# Reading a Binder's Interface on a MerR-Family Regulator, One Substitution at a Time

The surface this binder covers is built mostly from helices, with neighbouring strands and loops completing it. Arginines give much of it a positive charge, a smaller acidic patch lies along one helix, and a few nonpolar side chains sit between them. It belongs to a MerR family transcriptional regulator from Hyphomicrobiales, a family of DNA-binding proteins that control transcription. The binder is a minibinder of 66 residues.

Target sequence: MYTPTFEDGLPTTDVVGLENRPHQIGELAEKFGITLRTIRFYEERGLIKPRRASARVRLYDLAEVGRLGLIVACRRYGLGVDEIADLLTVRDRDGIAAYRPHLIAALAARRDAMRTEIREAELRLADLDHWLGEIEQSL

Starting binder sequence: MTEEEREEKIEDIKSYIRAKIKRFKENPGSMSVTRFITNLLSLFDEYPPEPVIEALKEVAEEEAKQ

Predicted structure:
């Protein structure tokens, strides 16, 4: 039974549009807008585990599609692959309730880091504007 | 690269090409033919030419039979 369950991750519009059946790697690459090489990298790192339909064909059930969607979302916000692997280990071992606080903490840390980066960029921009003003006035 | 790795890459690429064709056909007017072709050509940035060309040929043959 292939009923999608996206309740334990960061749902994206990309996963909502997939048919309720197993998918090949190319369908997922196209849907999520990532490369085939990226999906294979996650597989090699043990973050996702497709089922083999034959020697040449891998199928990702909807649970694995949801897992890929979670990985893609976490990567978009700057979580590292090892960090995501740790989160998924907690999720697999201890379930959603144990996993969610760790995910929230990791994403909040990324939010705070992004805010710091923005503040620093604004300070650099202000410095640049001042320096340009000094140069223009000395002309 | 082993023959098994080569065959697997070709199948992976074919599944991607089929998905692109399906999306293009199911969404008429969303993308020009030129942009669709250009997007497919990005496969050559990612893979050696031989598996890409073989996958393109095999999918083209599949499409011609429909």

In the starting model, helix 1 of the binder does most of the work. Its Glu8 and Asp12 form salt bridges with target arginines, Tyr16 rests on target Gly26, Ala29, Glu30 and Leu36, and Arg23 pairs with target Glu30. Farther along, Glu46 at helix 2 and Tyr47 in the following loop meet the target around Thr35, Leu36 and Arg37.

Both the structures and the binding outcomes here are calculated, not measured, and only experiments could confirm them. Each mutant is compared with the parent sequence, meaning the best design so far. Try answering each question before reading on.

## 1. E46D

What is the effect of E46D on binding to the target?

Prediction: neutral. The parent sequence stays as it is. Binder Glu46 packs on target Thr35 and Arg37, and its side chain hydrogen-bonds to the backbone of Leu36 and Arg37. In the mutant, Asp46 instead makes a salt bridge with Arg37. The substitution shortens the side chain but keeps its negative charge, which probably explains why little changes beside an arginine.

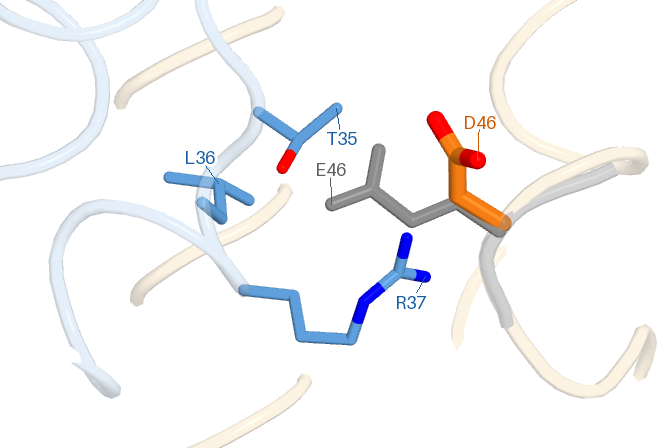
Binder substitution E46D in close-up, with the old side chain in gray, the new one in orange and target residues Thr35, Leu36 and Arg37 in blue. These views use one predicted model apiece and draw its polar contacts as dashes; a bond that most other predictions lack is treated as absent in the text.

## 2. D12L

Does the D12L mutant retain less affinity for the target than the parent sequence?

Prediction: yes, it retains less, so the substitution is dropped. In the parent sequence, helix 1 residue Asp12 forms salt bridges with target Arg40 and Arg58 and packs on Ile25 and Leu36. The mutant's model is too uncertain to show what Leu12 touches. A likely reason for the loss is that leucine has no charge to offer the two arginines, even though nonpolar target residues lie nearby.

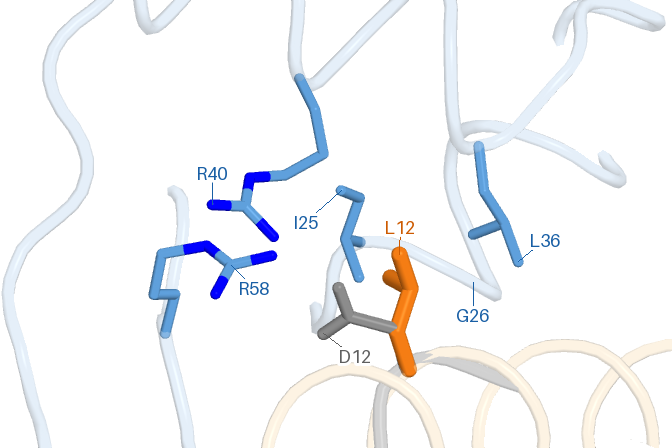
D12L laid onto the earlier design's pose, with target residues Ile25, Gly26, Leu36, Arg40 and Arg58.

## 3. E11N + R18K + R23E + Y47H

Predict the consequence of E11N + R18K + R23E + Y47H for target engagement.

Prediction: much weaker engagement; the parent sequence is kept. Before the change, binder Glu11 bridges to target Arg56, hydrogen-bonds to Gln24 and packs on Val57. Arg23 pairs with Glu30, Tyr47 rests on Leu36, and Arg18 has only a marginal contact with Gln24. The new contacts cannot be read with confidence. R23E would place a negative charge near the target's Glu30, a plausible source of repulsion, but four substitutions arrive together and the loss cannot be assigned to any one of them.

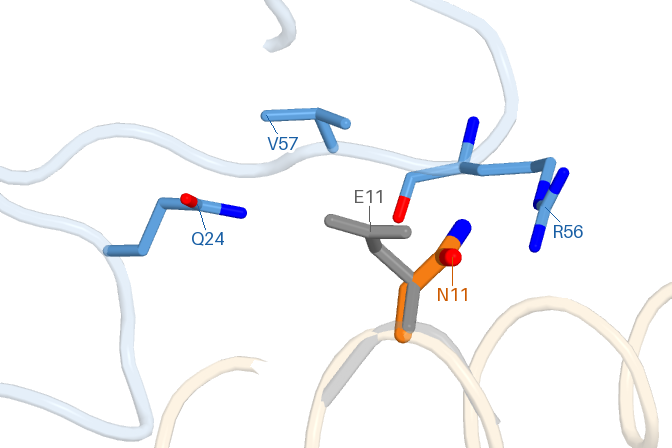
E11N laid onto the earlier design's pose, with target residues Gln24, Arg56 and Val57.

## 4. I10V

Would you expect I10V to loosen this binder's hold on the target?

Prediction: no, the hold is essentially unchanged, and the parent sequence stands. Ile10 is on helix 1 but has no lasting contact with the target, and neither does Val10. Around it, binder Glu11 loses its hydrogen bond to target Gln24 and Asp12 no longer packs on Leu36. The substitution exchanges one nonpolar side chain for a slightly smaller one away from the contact surface, which fits the small effect.

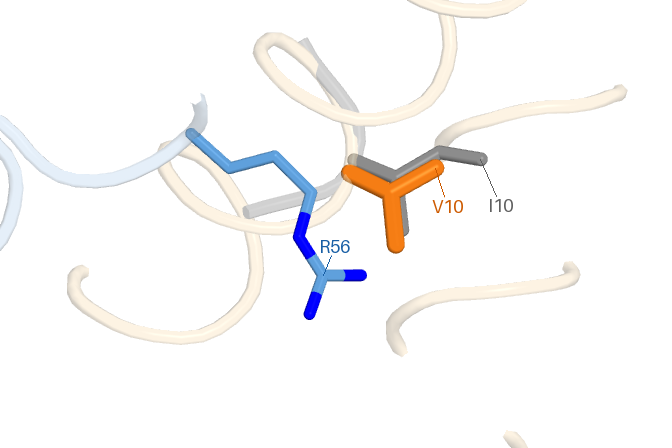
I10V in close-up, with target residue Arg56.

## 5. A19F

Does A19F impair binding of this binder to the target?

Prediction: yes, binding is impaired, and the substitution is not carried forward. Ala19 sits on the face of helix 1 that meets the target, packing on Glu27 and Glu30. The model gives no dependable position for Phe19. The likely problem is size: a large aromatic ring has to fit where a single methyl group already lies against the target.

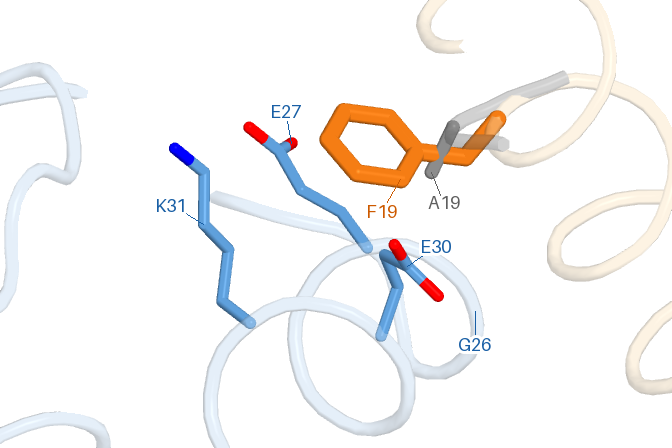
A19F in close-up, with target residues Gly26, Glu27, Glu30 and Lys31.

## 6. E8L

Could E8L give the binder a tighter hold on the target?

Prediction: no, a looser hold; the parent sequence remains. Glu8, near the start of helix 1, forms salt bridges with three target arginines: Arg40, Arg52 and Arg58. No reliable contacts can be read for Leu8. Leucine is nonpolar and cannot balance that positive charge, which probably accounts for the decline.

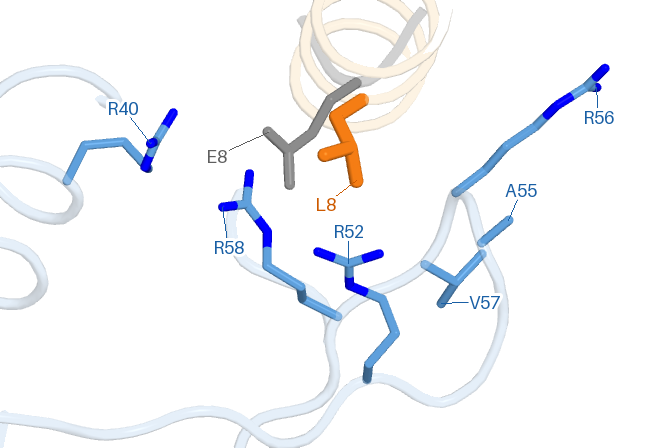
E8L in close-up, with target residues Arg40, Arg52, Ala55, Arg56, Val57 and Arg58.

## 7. D12Y

What is the effect of D12Y on binding to the target?

Prediction: negative. The parent sequence is retained. This substitution returns to Asp12, which bridges to target Arg40 and Arg58 while packing on Ile25 and Leu36. Where Tyr12 would settle is unclear from the model. Tyrosine has a polar hydroxyl group, but normally no negative charge, so the loss of charge pairing is again the simplest explanation.

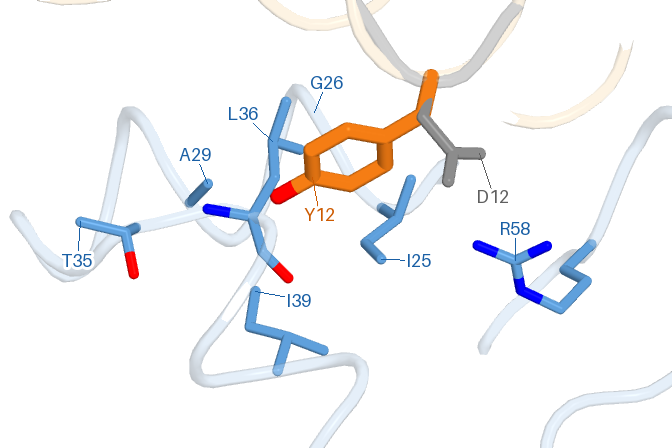
D12Y laid onto the earlier design's pose, with target residues including Ile25, Leu36 and Arg58.

## 8. P51I

Does the P51I mutant retain less affinity for the target than the parent sequence?

Prediction: no, it holds more, and P51I becomes part of the new parent sequence. Position 51 lies on helix 3 and has no steady target contact before or after. Elsewhere, binder Lys20 gains a salt bridge with target Glu30, while Glu46 loses a backbone hydrogen bond to Arg37. Isoleucine lacks proline's backbone restriction, so an indirect effect through the binder's own fold is possible, but the contacts do not establish it.

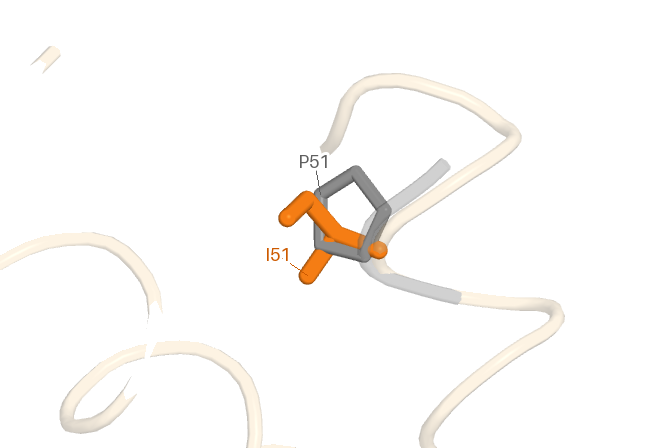
P51I in close-up, where no target residue is close enough to be drawn.

## 9. E46F

Predict the consequence of E46F for target engagement.

Prediction: much weaker engagement. The P51I parent sequence is kept. There, binder Glu46 hydrogen-bonds to target Thr35 and packs on it. Phe46 keeps the packing but loses the hydrogen bond. Two contacts on helix 1 also disappear: Glu8 against Arg56, and Tyr16 against Leu36. Phenylalanine's side chain can neither hydrogen-bond like glutamate nor carry its charge, a probable cause of the loss.

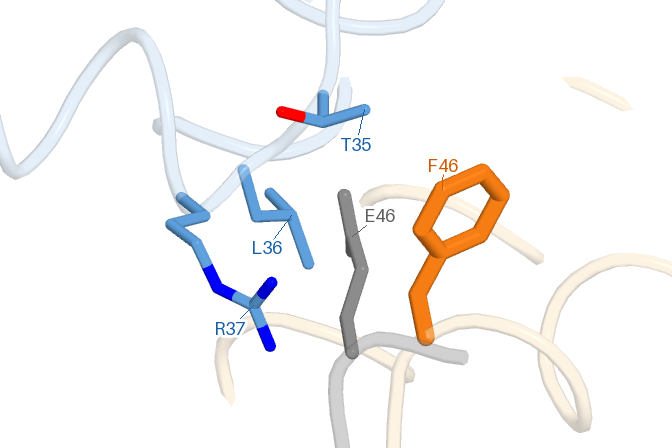
E46F in close-up, with target residues Thr35, Leu36 and Arg37.

## 10. D12F + I13S + Y16L + K20R

Would you expect D12F + I13S + Y16L + K20R to loosen this binder's hold on the target?

Prediction: yes, it loosens greatly, so all four substitutions are set aside. In the parent sequence, Asp12 pairs with target Arg40 and Arg58, and Tyr16 covers Gly26, Ala29, Glu30 and Leu36. Lys20 bridges to Glu30, while Ile13 only grazes Leu36. The mutant's contacts are not resolved reliably. The group removes a negative charge and an aromatic ring from helix 1, either of which might matter, but this test cannot separate them.

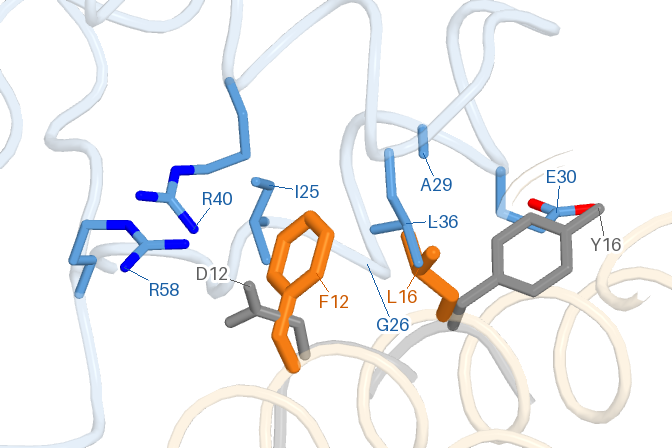
D12F and Y16L laid onto the earlier design's pose, with target residues including Ile25, Glu30, Leu36, Arg40 and Arg58.

## 11. E46M

Does E46M impair binding of this binder to the target?

Prediction: yes, binding is impaired, and Glu46 stays in the parent sequence. Met46 still packs on target Thr35 but no longer hydrogen-bonds to it, and binder Tyr16 loses its packing on Leu36. Methionine is flexible and nonpolar, without glutamate's charge. As with phenylalanine here, keeping the packing does not appear to make up for the missing polar group.

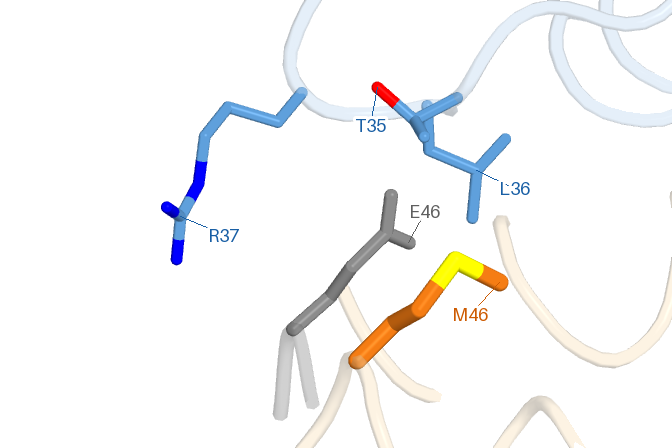
E46M in close-up, with target residues Thr35, Leu36 and Arg37.

## 12. A19H

Could A19H give the binder a tighter hold on the target?

Prediction: no, a much looser hold; the parent sequence is unchanged. Ala19 packs on target Glu27 and Glu30, so a histidine, which can sometimes carry positive charge, might look attractive. The model does not place His19 with confidence. Like phenylalanine at this position, histidine is far bulkier than alanine, and crowding is the reason that suits both mutants.

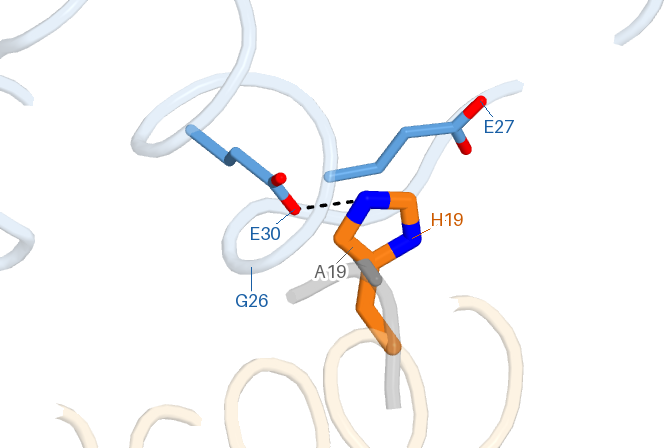
A19H in close-up, with target residues Gly26, Glu27 and Glu30.

## 13. Y16A

What is the effect of Y16A on binding to the target?

Prediction: negative, and strongly so. The parent sequence keeps Tyr16. In the middle of helix 1, this residue packs on target Gly26, Ala29, Glu30 and Leu36. No trustworthy contacts remain to be read for Ala16. The substitution replaces a broad aromatic side chain with a methyl group, so the probable cost is the loss of much of that packing surface.

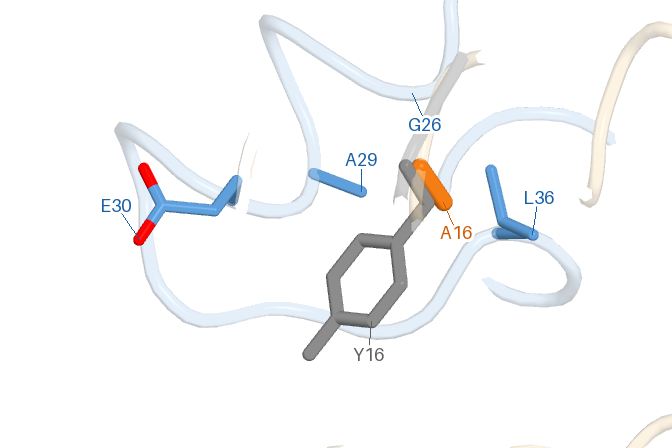
Y16A laid onto the earlier design's pose, with target residues Gly26, Ala29, Glu30 and Leu36.

## 14. D12F

Does the D12F mutant retain less affinity for the target than the parent sequence?

Prediction: yes, it retains far less, and Asp12 is kept. Asp12 packs on target Ile25 and forms salt bridges with Arg40 and Arg58; the position of Phe12 is uncertain. Phenylalanine, like leucine and tyrosine here, lacks aspartate's negative charge, the likely common cause. This single substitution is enough for a large predicted loss, so the earlier four-part mutant containing D12F says little about its other three changes.

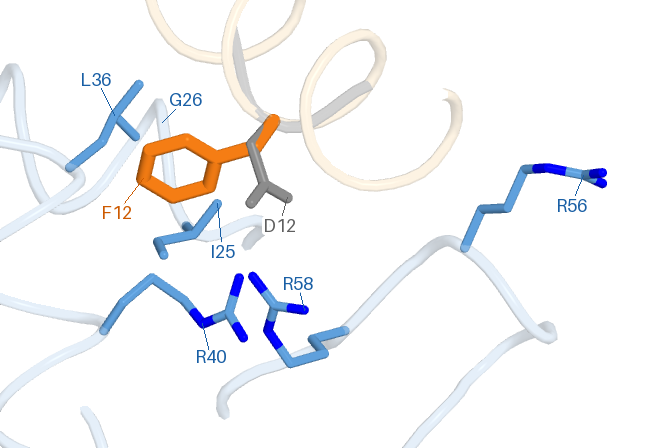
D12F laid onto the earlier design's pose, with target residues including Ile25, Leu36, Arg40 and Arg58.

## 15. E8Q

Predict the consequence of E8Q for target engagement.

Prediction: weaker engagement; Glu8 stays. Its salt bridges with target Arg40, Arg52 and Arg58 vanish, leaving Gln8 packed on Arg58 alone. Binder Glu46 gains a backbone hydrogen bond to Arg37, without rescuing the result. Glutamine is close to glutamate in size and still polar, but it is neutral. That makes the missing charge the best inference, consistent with leucine's failure here.

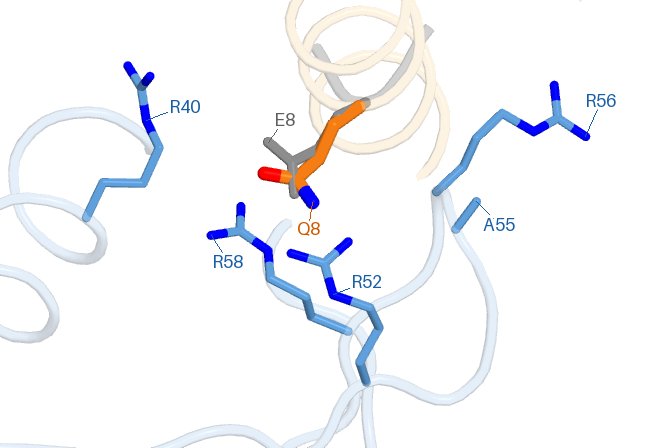
E8Q in close-up, with target residues Arg40, Arg52, Ala55, Arg56 and Arg58.

## 16. K9Y

Would you expect K9Y to loosen this binder's hold on the target?

Prediction: no, it tightens it, and K9Y joins P51I in the parent sequence. Lys9, on helix 1, has no steady target contact; Tyr9 makes a slight one with Arg40. Binder Glu46 gains a backbone hydrogen bond to Arg37 but loses its hydrogen bond to Thr35, and Glu8 stops packing on Arg56. Removing a positive charge near an arginine-rich surface may help, though these mixed contact changes do not settle the matter.

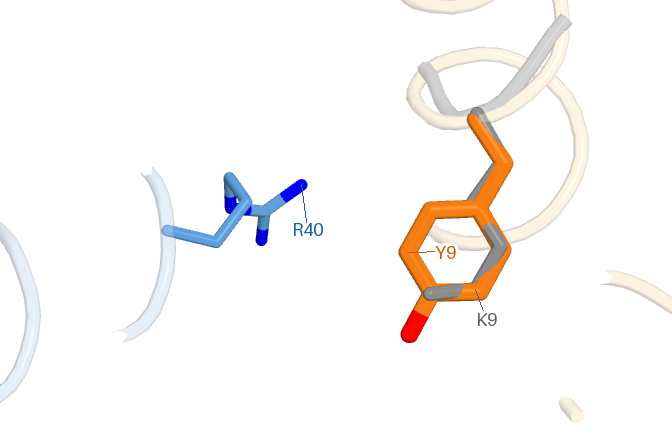
K9Y in close-up, with target residue Arg40.

## 17. R35Q + T38S + Y47F + L56F

Does R35Q + T38S + Y47F + L56F impair binding of this binder to the target?

Prediction: no, it improves binding, and all four substitutions enter the parent sequence. Only position 47, in the loop after helix 2, touches the target directly: Phe47 packs on Leu36 as Tyr47 did. Positions 35 and 38 on helix 2 and 56 on helix 3 have no steady contact in either design. Binder Glu46 gains a hydrogen bond to the backbone of Leu36, while Arg23 comes near the like-charged Lys31. The contacts do not reveal which substitution helps.

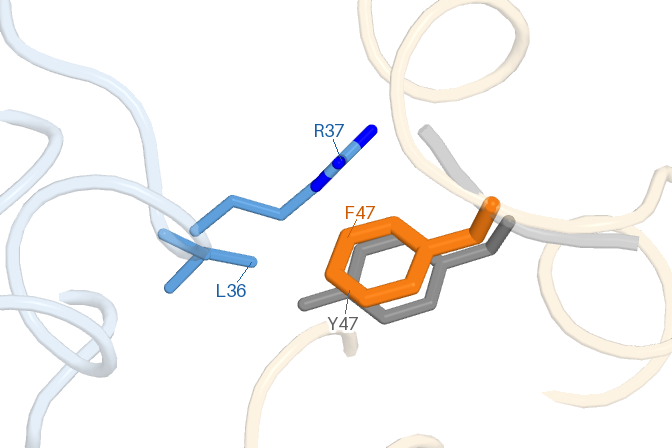
Y47F in close-up, with target residues Leu36 and Arg37.

## 18. E46F

Could E46F, now tried in the updated parent sequence, give the binder a tighter hold on the target?

Prediction: no, a much looser hold, so Glu46 is retained. Its side chain hydrogen-bonds to the backbone of target Leu36 and Arg37 and packs on Thr35 and Arg37. Phe46 keeps the Thr35 packing and has a backbone hydrogen bond to Arg37, while binder Asp12 gains packing on Leu36. Those contacts do not offset the predicted loss, which again fits the removal of a charged, hydrogen-bonding side chain.

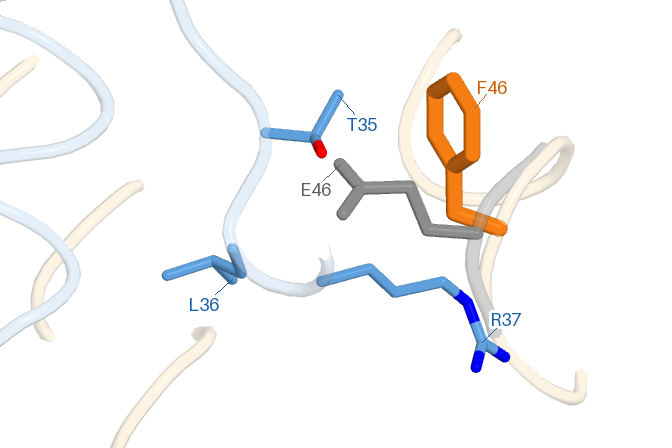
E46F in close-up, with target residues Thr35, Leu36 and Arg37.

## The resulting design

The overall best is the parent sequence carrying P51I, K9Y, R35Q, T38S, Y47F and L56F. Its predicted binding is far better than that of the starting design.

Final binder sequence: MTEEEREEYIEDIKSYIRAKIKRFKENPGSMSVTQFISNLLSLFDEFPPEIVIEAFKEVAEEEAKQ

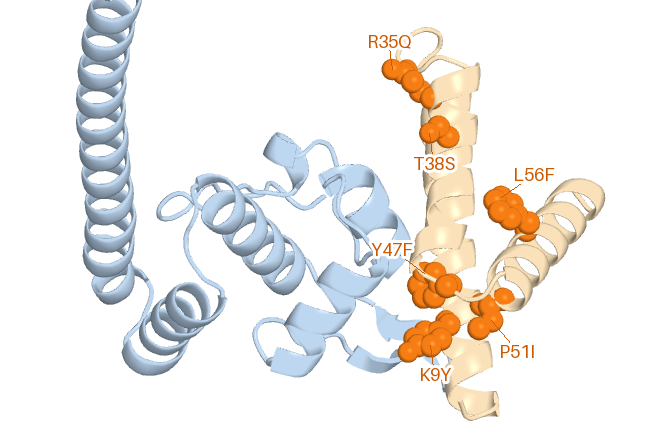
The whole final complex, with the target in pale blue, the binder in pale orange and the side chains that differ from the start as orange spheres.

## What this target wants from a binder

The predictions favor negative charge facing the target's arginines. At binder position 8, glutamate outperforms both leucine and glutamine; at position 12, aspartate outperforms leucine, tyrosine and phenylalanine. Position 46 also favors an acid: aspartate roughly matches glutamate, while methionine and phenylalanine fall behind. Packing alone does not seem to be enough at these places.

Position 16 calls for a large side chain that can cover Gly26, Ala29, Glu30 and Leu36 on the target. Tyrosine does this, and alanine is predicted to be much worse; leucine was tried only in a group, so its own effect is unknown. Position 19 needs something small, since both phenylalanine and histidine weaken the predicted binding. Near the target's acidic Glu19 and Glu30, the basic residues Lys20, Lys22 and Arg23 make sensible partners, although no substitution there was tested alone.

Position 9 favors tyrosine over lysine, and position 51 favors isoleucine over proline even without touching the target. An aromatic residue at position 47 keeps its contact with Leu36, but the benefit of Y47F cannot be separated from the three changes made with it. The substitutions to avoid are those that neutralize the acids facing the arginines, crowd position 19, or strip the aromatic ring from position 16.